# Shaping a minibinder for a Roadblock/LC7 protein

The target is a Roadblock/LC7 domain-containing protein from Nitrososphaeria.

Target sequence: MKIDFKAMYDYILSLDNNVRFIGFIDEMGKLVYGGMRPGKISLENETESIKIYMEYALINKIHTDFDTMLGKVIYSLTVREKIELLTFPLEKYIIRISLERHTDSQKILYSILDYLKKLGSTSTI

Starting binder sequence: NSSLNKKILKWLAEYADSLAERFGFSDEEKAQLEAVLEKAKKDLPNVIPYFYEMADLAVEMIERQKQ

This is the structural model for those sequences.
């Protein structure tokens, strides 16, 4: 399936001004598209991101061992003192989204899930 | 878990190759990443720390390229 990273990035960014970061990370931890919302400053530098993206890629790989028993991971939410993080597996990629604290993350979550479901329903390949 | 450890070690080897390709590491730098993999093989099942060691080495190598 061909993934339109720009269309997904633009849509997710439009959902809420509190969306700080939208990134698409491949199975080896490479950020293949996306980044910080223009005008926002990352809480992590480029080299710290190498370790963070490695963690996401590795954990996603490990979780697939249980897909037969538990089904696929749909999303995860991590709430930290400074920031909230949503992740969505998408084929071999991970969509990583960072949000300001106290954001209505549940509303954003359901909007993204609905969007992804519609893409699966209208996929030509 | 022997099966999981083997899967994780395979991923670590692929990760080292990916890092070297992405950042254009020299043969000497690639050898340093491979040395981390060999340590991980000898320290089973404690493989996770070596992912961070490899990422830290990659960061050091990248920072040197910016000089």
């Amino acid at each position: 399936m061909k993934i339109d990273f720009k269309a997904m990035y633009d849509y997710i960014l439009s959902l809420d001004n509190n969306v700080r970061f939208i990134g698409f990370i491949d199975e080896m931890g490479k950020l293949v598209y996306g980044g910080m919302r223009p005008g926002k400053i990352s809480l992590e530098n480029e080299t710290e991101s190498i370790k963070i993206y490695m963690e996401y890629a590795l954990i996603n790989k490990i979780h697939t061992d249980f897909d037969t028993m538990l089904g696929k991971v749909i999303y995860s939410l991590t709430v930290r003192e400074k920031i909230e993080l949503l992740t969505f597996p998408l084929e071999k990629y991970i969509i990583r989204i960072s949000l300001e604290r106290h954001t209505d993350s549940q509303k954003i979550l359901y909007s993204i899930l609905d969007y992804l479901k519609k893409l699966g329903s209208t996929s030509t390949i | 878990n022997s099966s999981l450890n083997k899967k994780i070690l395979k991923w670590l080897a692929e990760y080292a190759d990916s890092l070297a390709e992405r950042f254009g590491f020299s043969d000497e730098e690639k050898a340093q990443l491979e040395a981390v993999l060999e340590k991980a093989k000898k320290d089973l099942p404690n493989v996770i720390p070596y992912f961070y060691e490899m990422a830290d080495l990659a960061v050091e190598m990248i920072e040197r390229q910016k000089q």

Nothing here rests on a binding experiment: every structure and every effect is a prediction.

## Around the target's M54 and L58

What does K7G/Y52F do to the starting binder, our first reference? The variant ranks far lower. In the reference, K7 on binder helix 1 forms a salt bridge with target D65, while Y52 on helix 3 lies against target M54 and E55 and hydrogen-bonds to E55. Glycine removes the charge and tends to destabilize helices, and phenylalanine lacks the hydroxyl. Either could matter, but the variant cannot be placed reliably on the target.

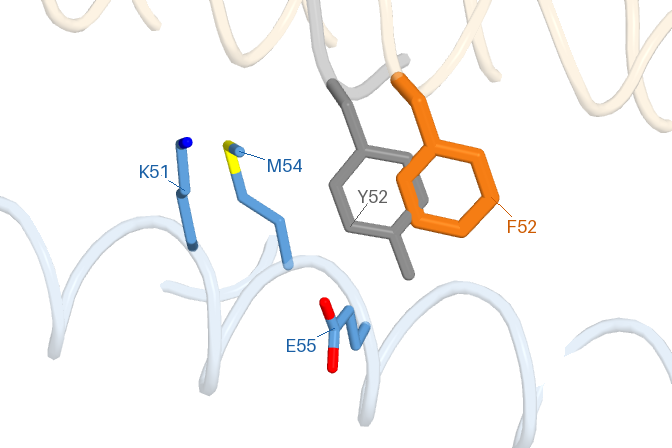
Y52F beside target K51, M54 and E55, with the old side chain in gray, the new one in orange and target residues in blue. These views use one predicted model apiece and draw its polar contacts as dashes; the text counts only contacts that most of the models share.

How does F51W/A55H fare on helix 3? Predicted affinity decreases sharply. Binder F51 normally rests on target M54 and L58, and A55 sits against target K51. Both replacements are bulkier and may crowd this surface, though there is no trustworthy model of the complex to confirm it.

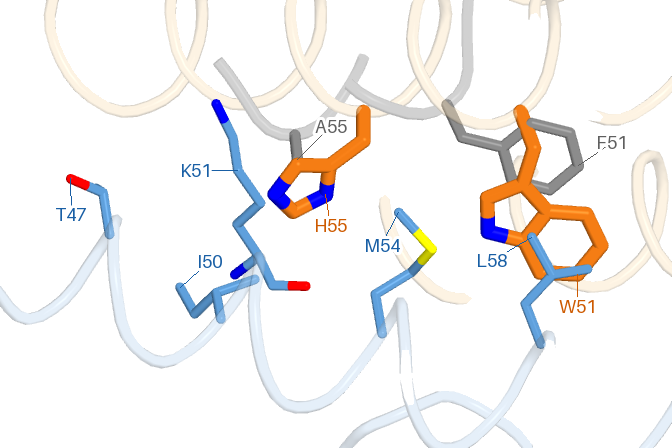
F51W and A55H with target T47, I50, K51, M54 and L58.

What about W11H/Y15M/S18N on helix 1? This variant ranks higher and becomes the reference. H11 keeps the tryptophan's hydrogen bond to the backbone of target E27 but gives up target M28, M54 and A57. M15 covers those residues and target L58, where the tyrosine reached only M54. N18 touches target M28 as the serine did, and binder L12 and L19 now meet target L58 and M54, respectively. A smaller ring beside a flexible methionine may let the helix settle better, although no single edit can take the credit.

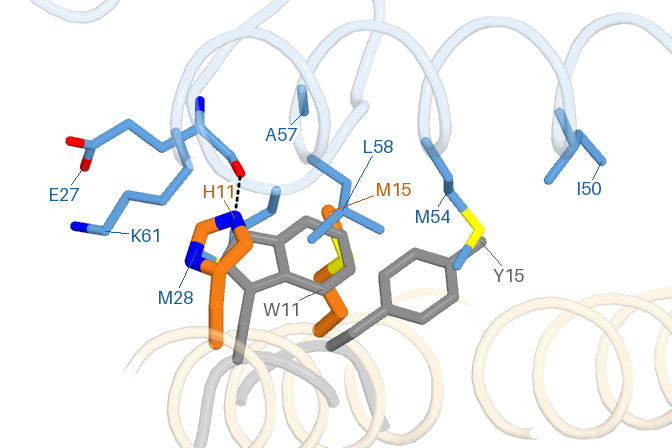
W11H and Y15M among target E27, M28, M54, A57, L58 and K61.

Does F51M/Y52F/E63Y help on helix 3? It is predicted to be strongly deleterious. M51 loses the phenylalanine's contact with target M54. F52 still touches target E55 but cannot hydrogen-bond to it, and Y63 gives up the glutamate's hydrogen bond to target T47. Each edit removes an interaction, so the cost may be shared.

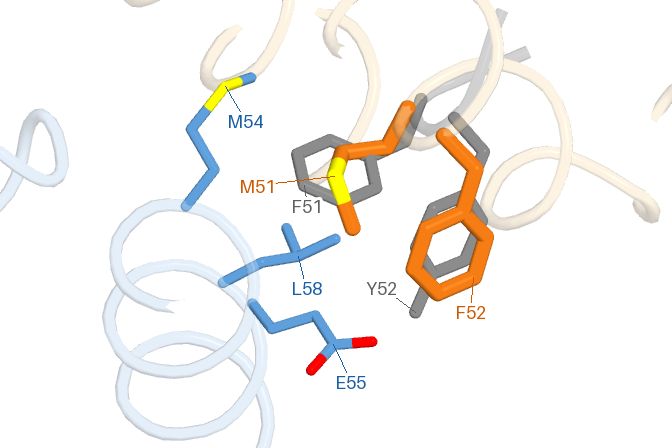
F51M and Y52F facing target M54, E55 and L58.

What follows from the binder edits N1H/A55D/I62M? Computed binding goes down steeply. Position 1 stays clear of the target, and M62 makes fuller contact with target I50 than the isoleucine did. D55 lies against target K51 and also M54, where shielding a carboxylate from water may be costly. Binder H11 also loses its hydrogen bond to the target backbone.

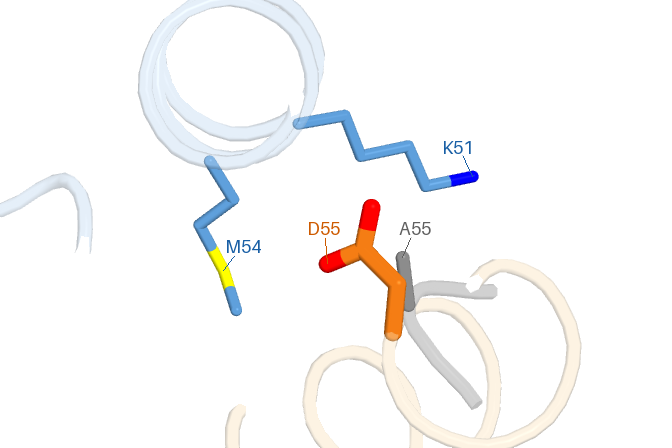
A55D next to target K51 and M54.

Where does L4R/F51Q/V59S land? It ranks far below the reference. On helix 1, R4 turns a simple contact with target D65 into a salt bridge. On helix 3, however, Q51 keeps target L58 while losing M54 and E55, and S59 keeps target T47 while losing I50 and K51. The new charge pair apparently cannot make up for the lost nonpolar packing.

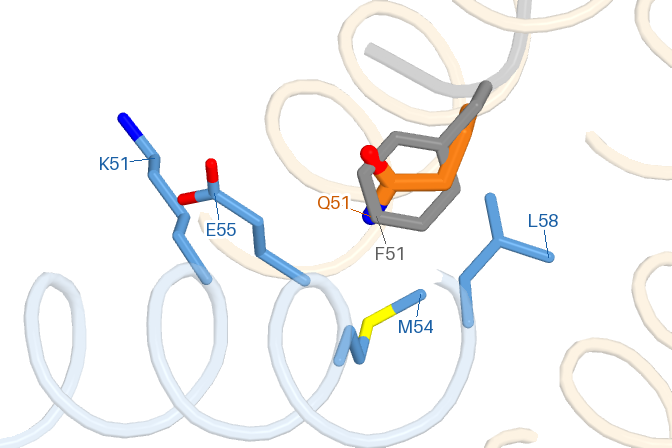
F51Q with target K51, M54, E55 and L58.

What is the effect of K7I/Y52L? The pair is predicted to be very damaging, and no dependable binding geometry emerges. In the reference, binder K7 hydrogen-bonds to target T64 and pairs with D65, while binder Y52 hydrogen-bonds to target E55. Aliphatic side chains can do none of this. Together with K7G/Y52F, the result suggests that at least one of these positions needs its polar group.

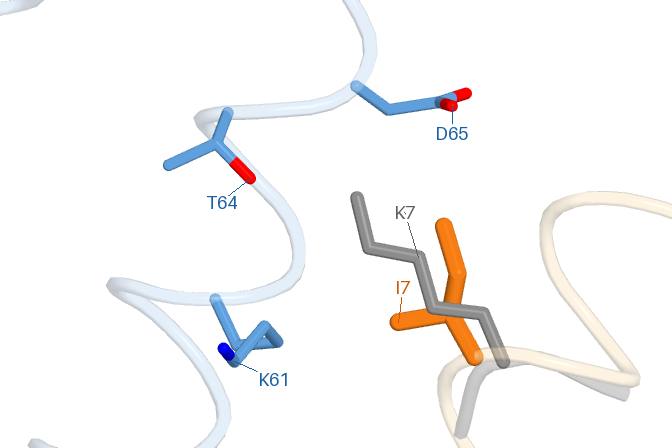
K7I near target K61, T64 and D65.

## The target's E27–K30 loop and its surroundings

How does E14R/A55V compare? Predicted affinity increases, and both edits pass into the new reference. On helix 1, R14 keeps the glutamate's contact with target M28 and adds a salt bridge to target E27, despite approaching the positive target K61. On helix 3, V55 reaches target M54 as well as K51. Aspartate reached the same residues in a much poorer variant, which hints that this spot prefers a nonpolar side chain.

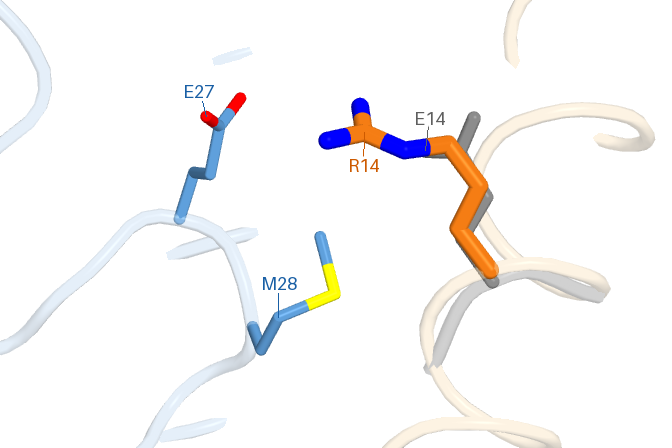
E14R alongside target E27 and M28.

What happens with F51W/K66R? This variant ranks much lower. W51 touches target M54, E55 and L58 just as the phenylalanine does, and R66, at the end of helix 3, preserves the salt bridge to target E46. Binder L12 slips off target L58, but the contacts do little to explain so large a drop.

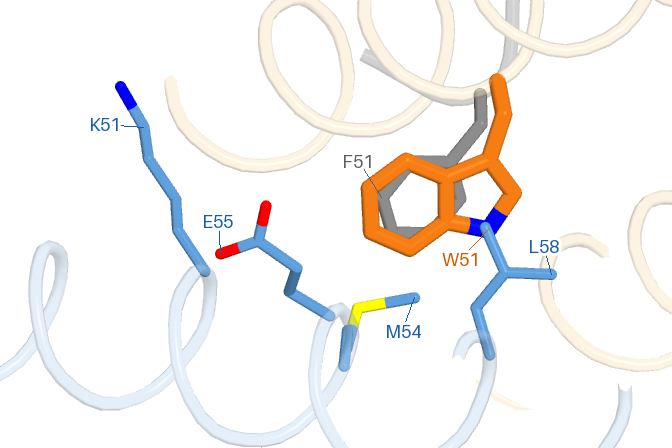
F51W against target K51, M54, E55 and L58.

Can helix 1 take N18E/L19W/R22L? The combination is predicted to be highly deleterious. In the reference, binder N18, L19 and R22 lie against target M28, M54 and K30, respectively. Tryptophan might be too large for the leucine's place, but the variant's position on the target is too uncertain to identify a cause.

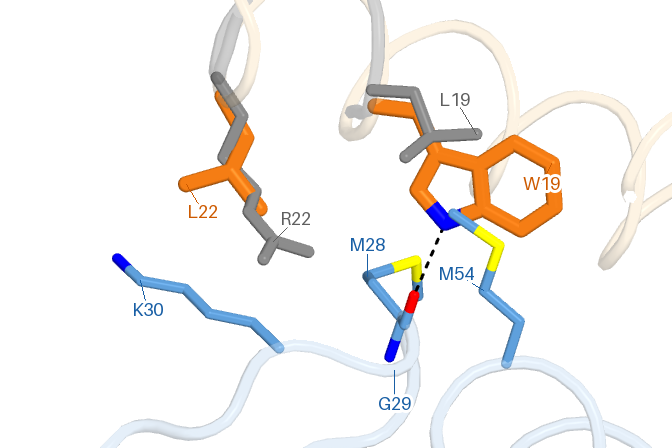
L19W and R22L with target M28, G29, K30 and M54.

What does L4Q/R22K/K66A bring? Computed binding goes down by a wide margin. Q4 adds a hydrogen bond to the existing contact with target D65, but K22 no longer holds against target K30, and A66 cannot form the salt bridge to target E46. Those peripheral losses plausibly outweigh the gain.

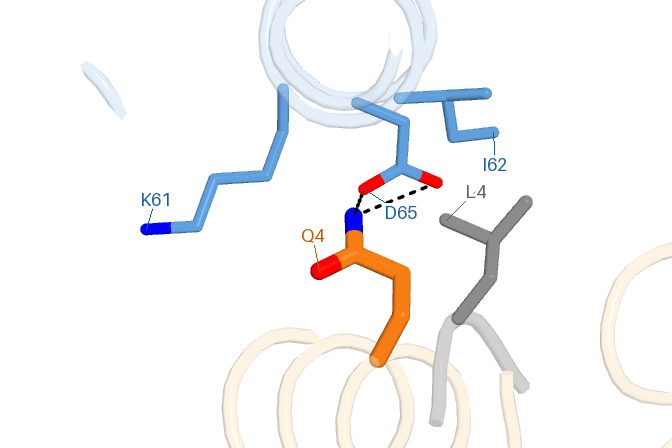
L4Q beside target K61, I62 and D65.

How do the aromatic edits N18F/R22W/F51Y perform? Predicted affinity decreases greatly. F18 extends from target M28 to K30, W22 stays on K30, and Y51 trades contact with target E55 for a hydrogen bond to the backbone of target M54. Meanwhile binder H11 loses its hold on target E27, hydrogen bond included, so the larger rings may shift how helix 1 sits.

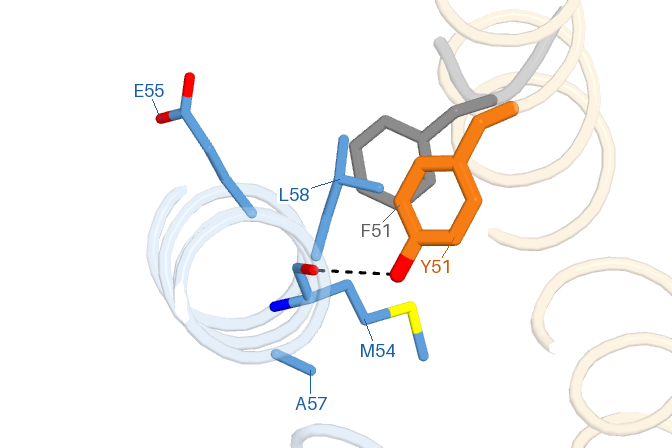
F51Y among target M54, E55, A57 and L58.

## Along the target's helical face, from E46 to D65

What comes of N1S/R14A/V59L? It is predicted to be beneficial and becomes the reference. On helix 3, V59 touched only target T47 in the outgoing reference, whereas the longer L59 spans T47, I50 and K51. S1 stays off the interface. A14 keeps target M28, shedding both the salt bridge to target E27 and the like-charge approach to target K61. Fuller packing or reduced repulsion could explain the gain, and the salt bridge appears dispensable.

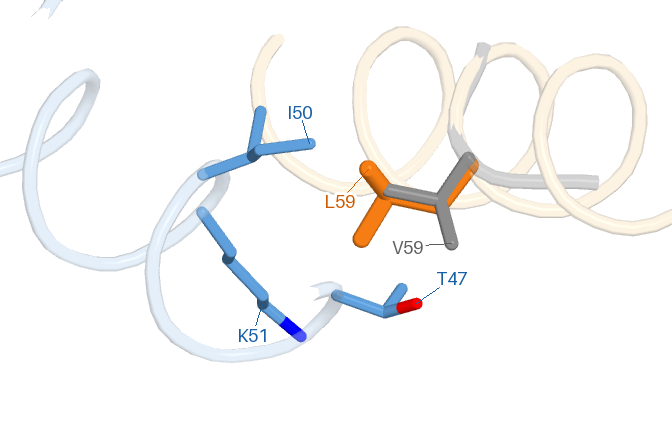
V59L facing target T47, I50 and K51.

Does K7W/R22D suit helix 1? The variant ranks far lower. W7 abandons the salt bridge with target D65 and lies over target A57, L58 and K61, while binder L4 and I8 lose target D65 and I62, respectively. D22 removes the like-charge pairing with target K30 but only grazes that lysine. The new aromatic contacts seem to come at the price of displacing the helix.

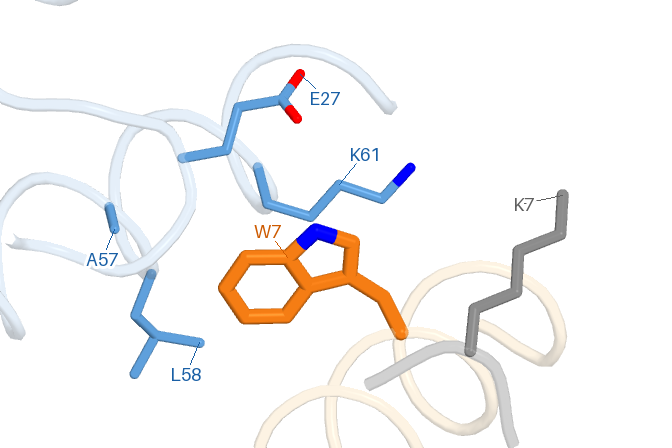
K7W with target E27, A57, L58 and K61, the old binder overlaid on the new pose.

What do the conservative edits L4I/I8V/V55A do? Computed binding goes down. I4 keeps target D65 but loses I62, V8 retains target L58 and I62, and A55 keeps target K51 but no longer reaches M54. Thinner nonpolar packing is a likely cause, consistent with valine being useful at binder position 55.

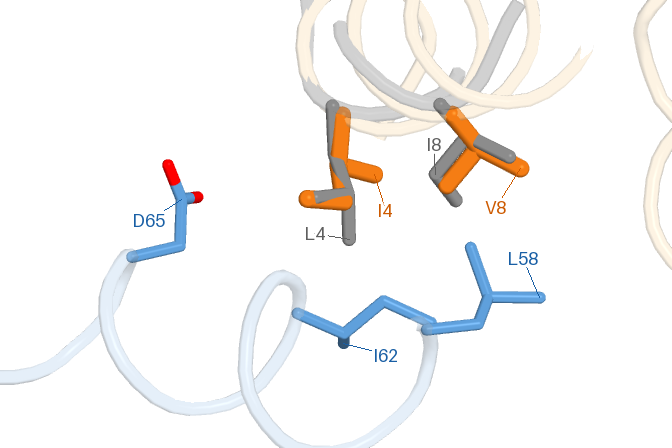
L4I and I8V near target L58, I62 and D65.

How does the binder respond to I8Q/F51L/E63K? These edits are predicted to be severely damaging. Polar Q8 keeps target I62 but loses L58, and K63 drops the hydrogen bond to target T47. L51 touches the same target residues as the phenylalanine, though it may fill the space less well.

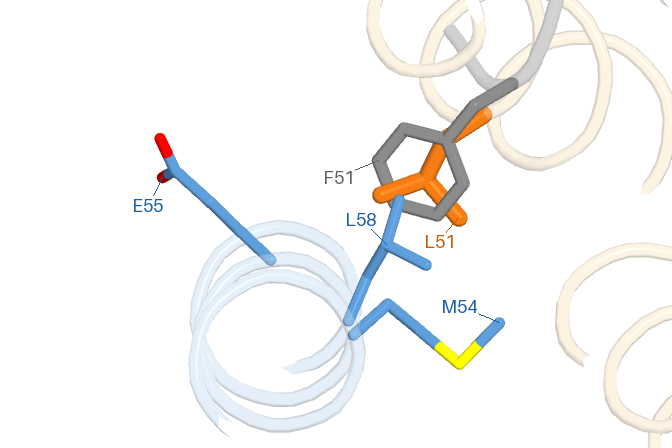
F51L against target M54, E55 and L58.

What about L59W/E63Y/K66Y on helix 3? Predicted affinity decreases steeply. W59 hydrogen-bonds to target T47 but leaves I50 and K51. Neither tyrosine finds a lasting partner, so E63's hydrogen bond to target T47 and K66's salt bridge to target E46 disappear. Large rings seem poorly matched to this largely polar stretch.

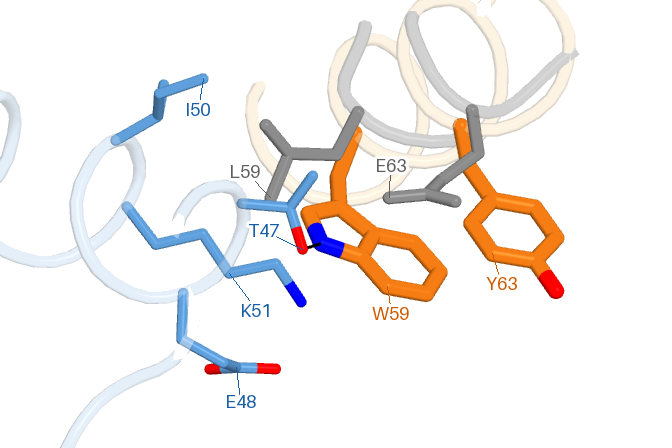
L59W and E63Y with target T47, E48, I50 and K51.

Where does H11W/M15L/L59V rank? It ranks lower than the reference. W11 keeps the hydrogen bond to the backbone of target E27 and spreads onto target M28, A57 and L58. However, L15 retains only target M28, losing M54 and A57, and V59 loses target I50. The broader ring apparently does not compensate for the reduced reach at binder positions 15 and 59.

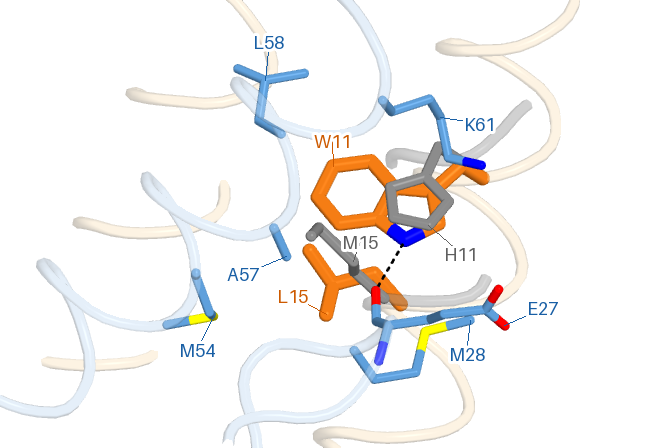
H11W and M15L among target E27, M28, M54, A57, L58 and K61.

## The interface as a whole

The best design is the reference established by N1S/R14A/V59L. It differs from the start by N1S/W11H/E14A/Y15M/S18N/A55V/V59L, ranks far higher, and has a confidently predicted interface.

Final binder sequence: SSSLNKKILKHLAAMADNLAERFGFSDEEKAQLEAVLEKAKKDLPNVIPYFYEMVDLALEMIERQKQ

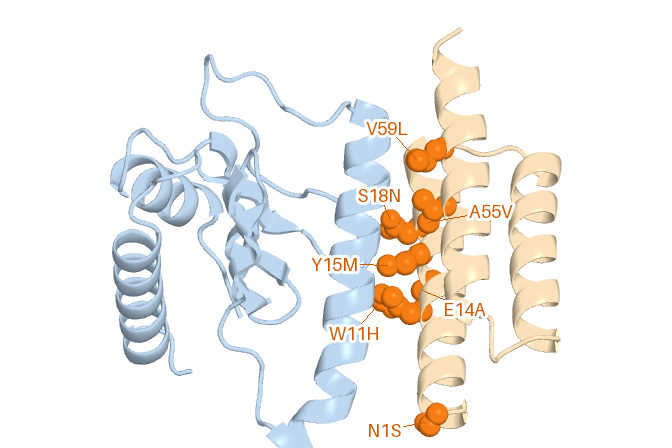
The final complex, with the target in pale blue, the binder in pale orange and side chains that differ from the start as orange spheres.

The predictions favor closely fitted nonpolar side chains over the target's M28, I50, M54, A57, L58 and I62. Binder helix 1 supplies L4, I8, a flexible M15 and L19, and helix 3 supplies F51, a compact V55 and L59. Every variant that replaces F51 ranks far lower, although edits always come in groups here, so each individual preference is an inference.

Around this patch, the predictions favor keeping polar partners for the target: binder K7 for D65, H11 for the E27 backbone, Y52 for E55, E63 for T47 and K66 for E46. Binder D56 also pairs with target K51, but no variant tests it. Alanine is enough at binder position 14.

They argue against stripping those polar groups, putting polar or charged side chains at binder positions 8, 51, 55 or 59, and adding large aromatic rings at 7, 18, 19, 22 or the end of helix 3. A new hydrogen bond or salt bridge is not expected to pay off if the surrounding packing is lost.